The starting design was a nanobody that sat against a mainly helical patch of cytochrome C from Campylobacterota. All structures and binding outcomes described here came from computation, not measurement.

Target: MKKIICAIFFGTCLLSTSLYASTVKGKIFYAQYLKPVCGFNGEVMGKKHTVSEWKTFYDNNQLSLAIKALCPNAPLMTTEKDLTNLYHFLSSFASDSGNVPSCN

Starting nanobody: EVKLVESGGGLVQPGGSLRLSCAASGFTFSKFLMAWYRQTPGKQRDLVADITTDGTTDYGDSVKGRFTISRDNTKNTVYLQMNSLKPEDTAVYYCTAFRMYPSGPGVIFTSWGQGTQVTVSS

Residues were numbered sequentially along each chain, not by an antibody scheme. Binder L33, Y37, D50 and F98 surrounded target L65, while D50 and D58 of CDR2 formed salt bridges with target K68. CDR3 covered target F57, A69 and P72, and the framework hydrogen-bonded to target N61. Every mutation was made in the binder, on the current lead, which was replaced only when a mutant outranked it.

The first mutant combined T52Q, F98R and I108T. T52 had no stable contact, F98 lay against target F57, Q62, L65, A66 and A69, and I108 also met F57. The modelled interface deteriorated sharply, and no reliable pose emerged. Charged and polar groups probably suited this largely nonpolar patch poorly.

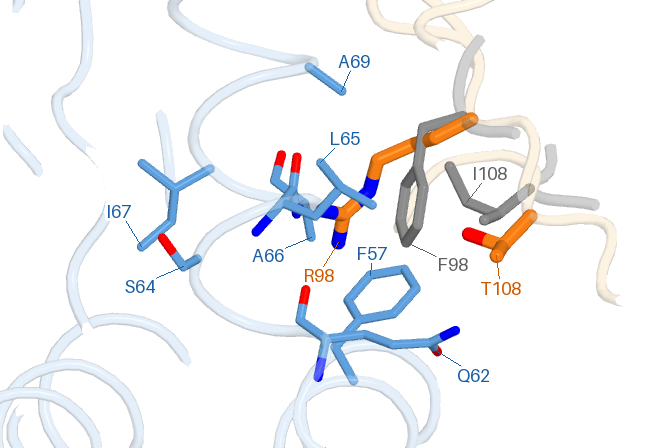
F98R and I108T overlaid on the earlier pose near target F57, L65 and A69, with old side chains gray, new ones orange and target residues blue. Here and below, any dashes link polar atoms that lie close in one sampled model; the text counts only contacts that most of the models share.

T96E and R99S changed CDR3 residues that grazed target Q62 and A69, respectively. The pair was predicted to be deleterious. The binder could not be placed with confidence, and neither mutation could be singled out.

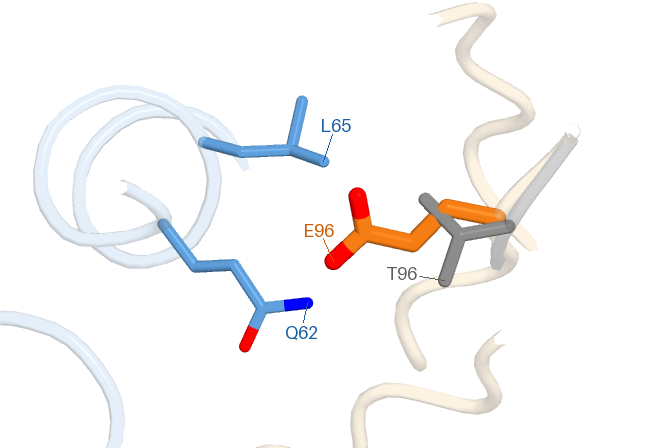
T96E overlaid on the earlier pose near target Q62 and L65.

R99S was next paired with D58V, which replaced an aspartate that bridged to target K68 and touched L76. The modelled interface deteriorated, leaving the pose uncertain. Loss of the salt bridge was a plausible cause, although R99S may have contributed.

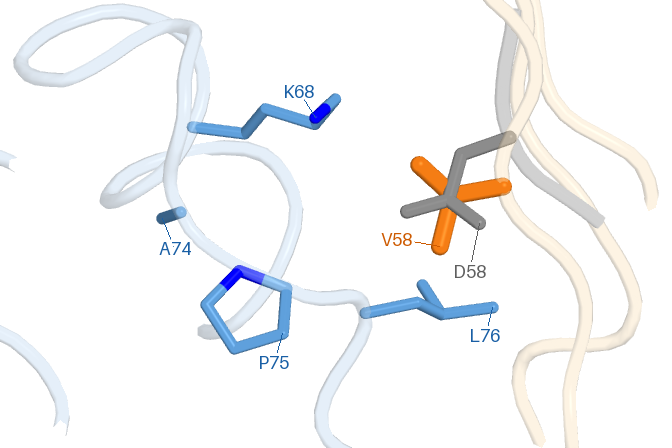
D58V beside target K68 and L76.

D58I changed the same partner of target K68 on its own. It was predicted to be deleterious and gave no dependable pose. Hydrophobic bulk near target L76 apparently could not substitute for the charge pair.

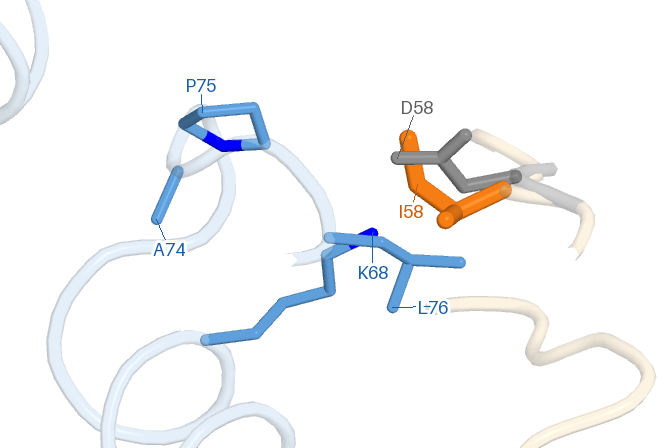
D58I overlaid on the earlier pose near target K68 and L76.

F98W enlarged the aromatic ring lying among target F57, L65 and A66. The prediction was deleterious, with no settled placement. The site may have fitted a phenyl ring too closely to admit an indole.

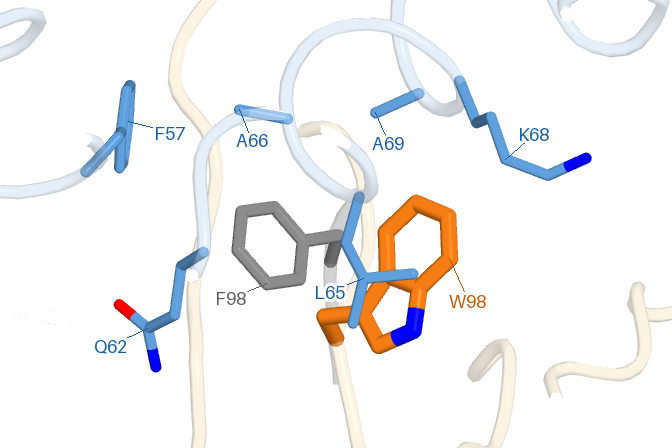
F98W among target F57, L65, A66 and A69.

T57A in CDR2 and F109S in CDR3 replaced residues with no persistent target contact. The modelled interface improved, and this mutant became the current lead. Neither new residue engaged the target, and binder I108 lost its contact with target F57, so the contacts did not explain the gain.

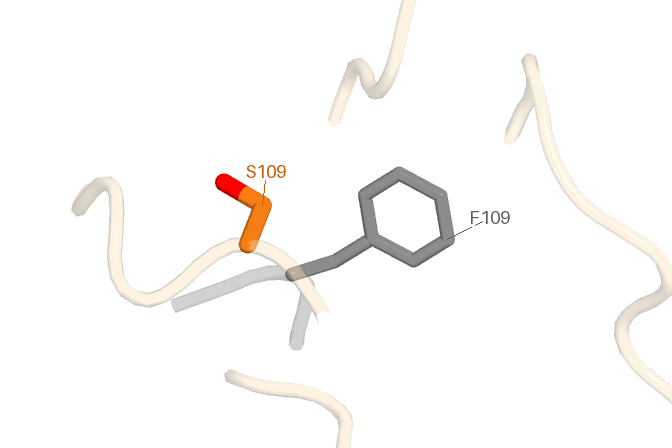
F109S, with no target residue close enough to draw.

D58N, M100I and T110E were introduced together. D58 paired with target K68, M100 rested on target A69 and P72, and T110 on target T56 and F57. The combination was predicted to be strongly deleterious, and its pose was unresolved. Neutralizing D58 probably contributed, as might replacing a flexible methionine with a branched side chain.

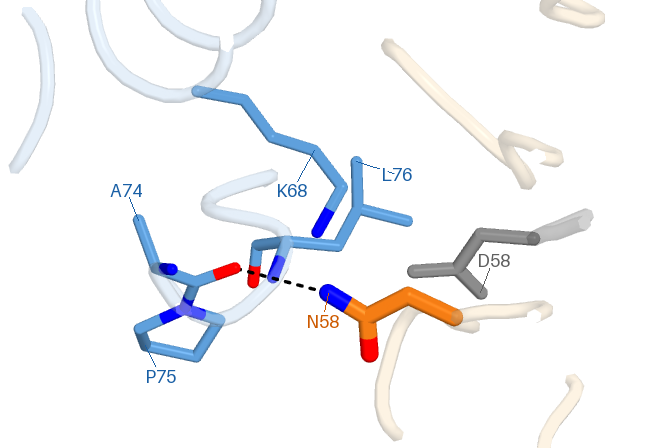
D58N beside target K68 and L76.

T110N alone altered the threonine lying against target T56 and F57. It was predicted to be neutral and was not retained. The asparagine made no lasting contact, suggesting that this packing was dispensable.

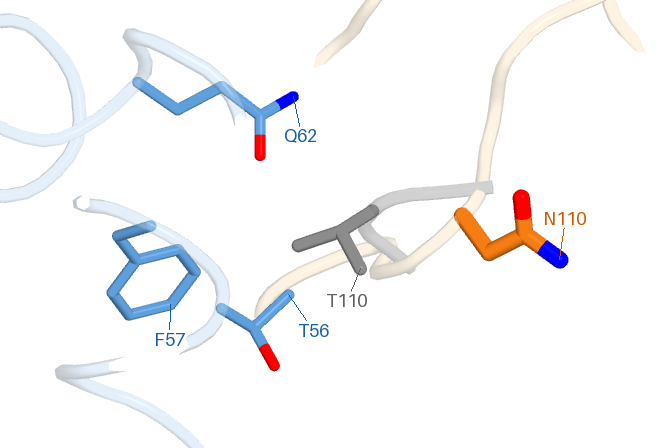
T110N near target T56, F57 and Q62.

T96S removed a methyl group from a residue that brushed target Q62. The mutation was predicted to be beneficial and was carried forward. Serine still only grazed Q62, and binder F98 lost contact with target A69. A smaller side chain may have eased crowding, but the contacts offered no clear explanation.

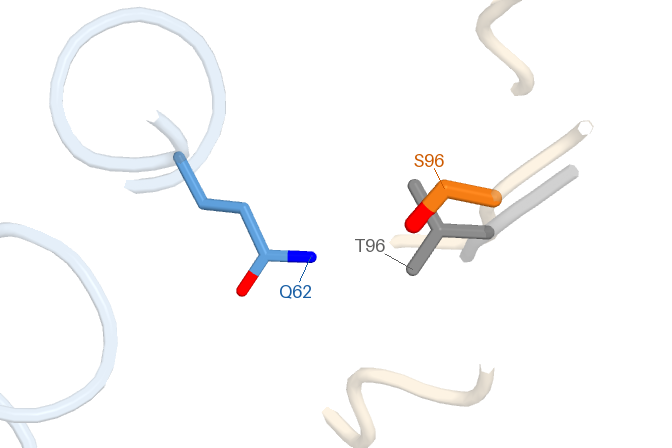
T96S beside target Q62.

D50M, D58L and I108F replaced both acidic partners of target K68 and an isoleucine that then had no steady contact. D50 also touched target L65, and D58 hydrogen-bonded to the backbone of target L76. The modelled interface deteriorated greatly, with no reliable pose. The likeliest reason was that nonpolar side chains left the lysine's charge uncompensated.

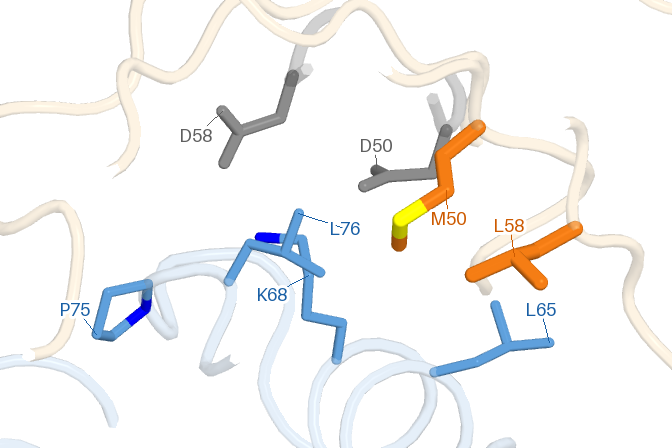
D50M and D58L near target L65, K68 and L76.

D58Y and T110I changed the aspartate engaging target K68 and L76 and a threonine that now lay against target Q62. A strongly deleterious effect was predicted, and placement was uncertain. Tyrosine could offer a hydrogen bond but presumably could not replace the negative charge.

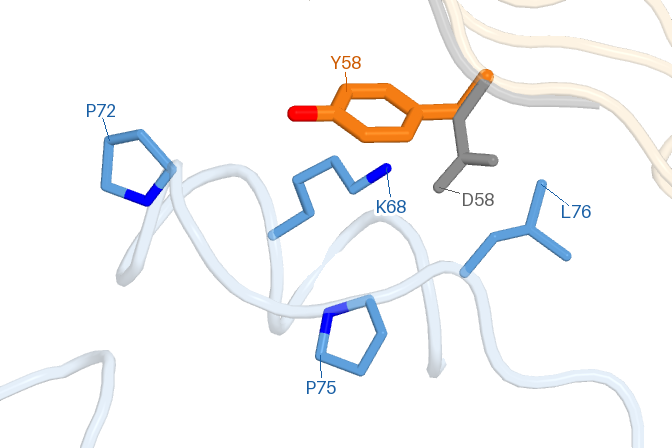
D58Y overlaid on the earlier pose near target K68 and L76.

S109F restored phenylalanine where serine had no stable contact. The modelled interface improved, making this the current lead. F109 itself made no steady contact, but binder Y101, P102 and I108 gained packing against target P72, L70 and F57, respectively, while binder W112 lost target Q62. The effect may have been indirect, through the shape of CDR3, and it cast doubt on serine as the source of the earlier gain.

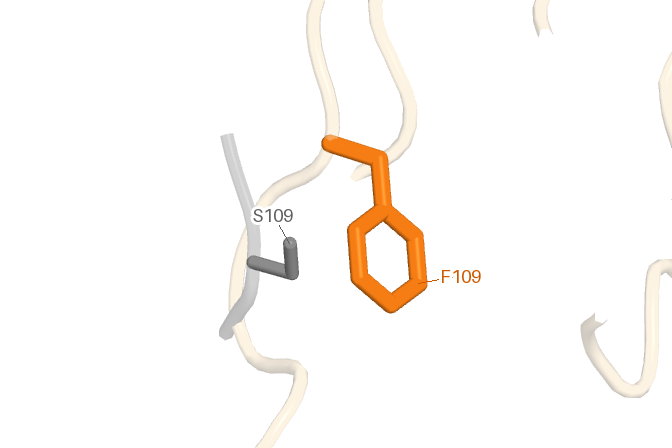
S109F, with the old binder overlaid on the new pose and no target residue close enough to draw.

Y101P and V107P placed two prolines in CDR3. Y101 shared a backbone hydrogen bond with target A69 and touched P72, whereas V107 had no regular partner. The pair was predicted to be deleterious. P101 only skimmed A69, and P107 made no stable contact. Loss of the tyrosine's packing and hydrogen bond may have been responsible, since proline has no amide hydrogen to donate.

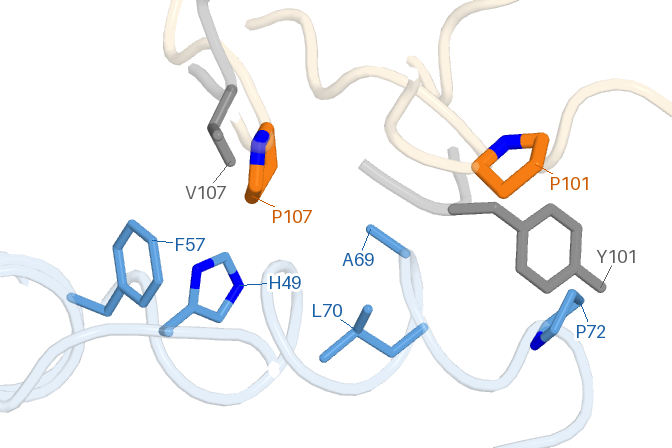
Y101P and V107P near target F57, A69 and P72.

L33V, D58N and M100I altered one residue in each CDR. L33 contacted target L65 and K68, D58 target K68 and L76, and M100 target A69 and P72. The modelled interface deteriorated severely and yielded no trustworthy pose. Packing and charge pairing were probably weakened together, though their shares could not be separated.

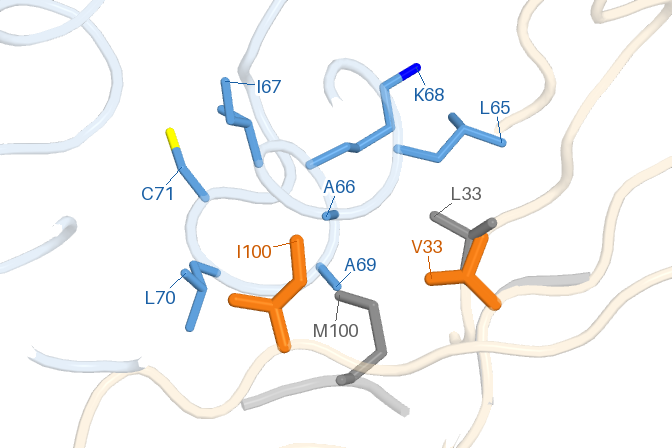
M100I and L33V overlaid on the earlier pose near target L65, K68 and A69.

A35K replaced a small CDR1 residue that lightly touched target L65. This single mutation was predicted to be highly deleterious, leaving the pose undefined. A long, charged side chain probably found neither room nor solvation beside the leucine.

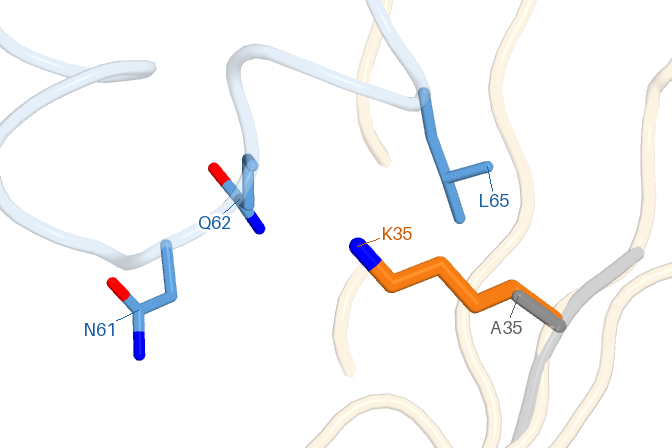
A35K overlaid on the earlier pose near target N61, Q62 and L65.

D54T in CDR2 was combined with Y101P and V107P. Of the old residues, only Y101 steadily engaged the target, at A69 and P72. The modelled interface improved, and all three mutations entered the current lead. T54 and P107 made no stable contact and P101 only grazed A69, but binder P102 gained target H49 and A69, and binder F109 gained target T56. This packing may have offset the lost hydrogen bond. Only D54T distinguished this mutant from the earlier proline pair, so it made the difference in that setting, although its own contacts did not show how.

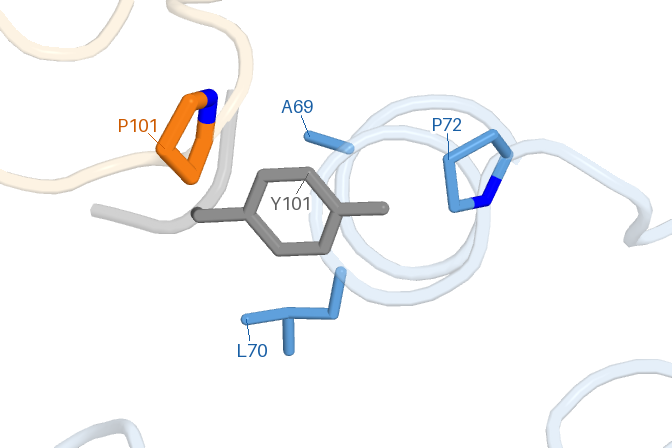
Y101P near target A69, L70 and P72.

D58I, P101S and F109Q were then combined. D58 engaged target K68 and L76, P101 brushed target A69, and F109 covered target T56, F57 and Q62. The mutant was predicted to be strongly deleterious and could not be placed reliably. Loss of the salt bridge, perhaps compounded by loss of aromatic packing, was the likely cause.

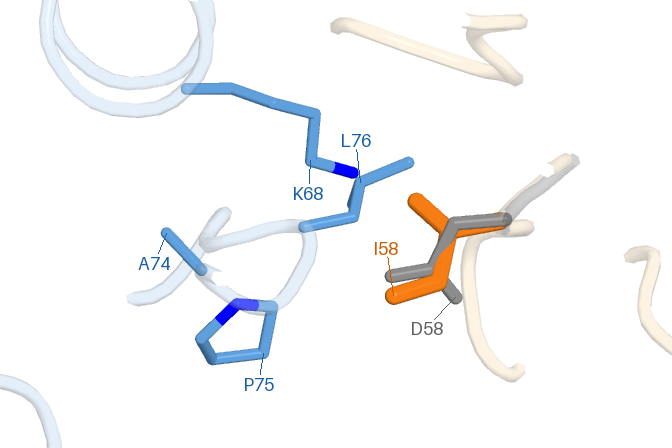
D58I overlaid on the earlier pose near target K68 and L76.

The best design overall carried D54T, T57A, T96S, Y101P and V107P. It was predicted to be far better than the start, and its interface was modelled with confidence.

Final nanobody: EVKLVESGGGLVQPGGSLRLSCAASGFTFSKFLMAWYRQTPGKQRDLVADITTTGTADYGDSVKGRFTISRDNTKNTVYLQMNSLKPEDTAVYYCSAFRMPPSGPGPIFTSWGQGTQVTVSS

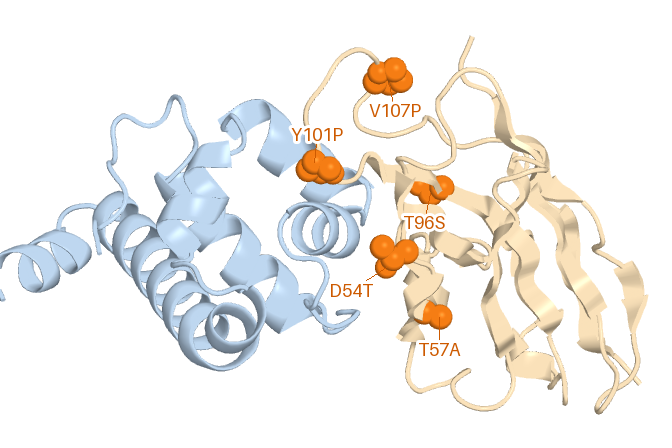
The final complex, with the target pale blue, the binder pale orange and side chains that differ from the start as orange spheres.

The predictions favored a binder that enclosed target L65 with leucines at 33 and 47, a small alanine at 35, tyrosine at 37 and phenylalanine at 98, and that met target K68 with aspartates at 50 and 58. In CDR3, nonpolar M100 and P102 covered the region around target A69, and aromatic F109 lay over target T56 and F57. Binder Y37, Q44 and the R45 backbone hydrogen-bonded to target N61, and a small serine at 96 to target Q62. The predictions disfavored lysine at 35, tryptophan at 98, the prolines at 101 and 107 without D54T, and every mutant that gave up the negative charge at 58.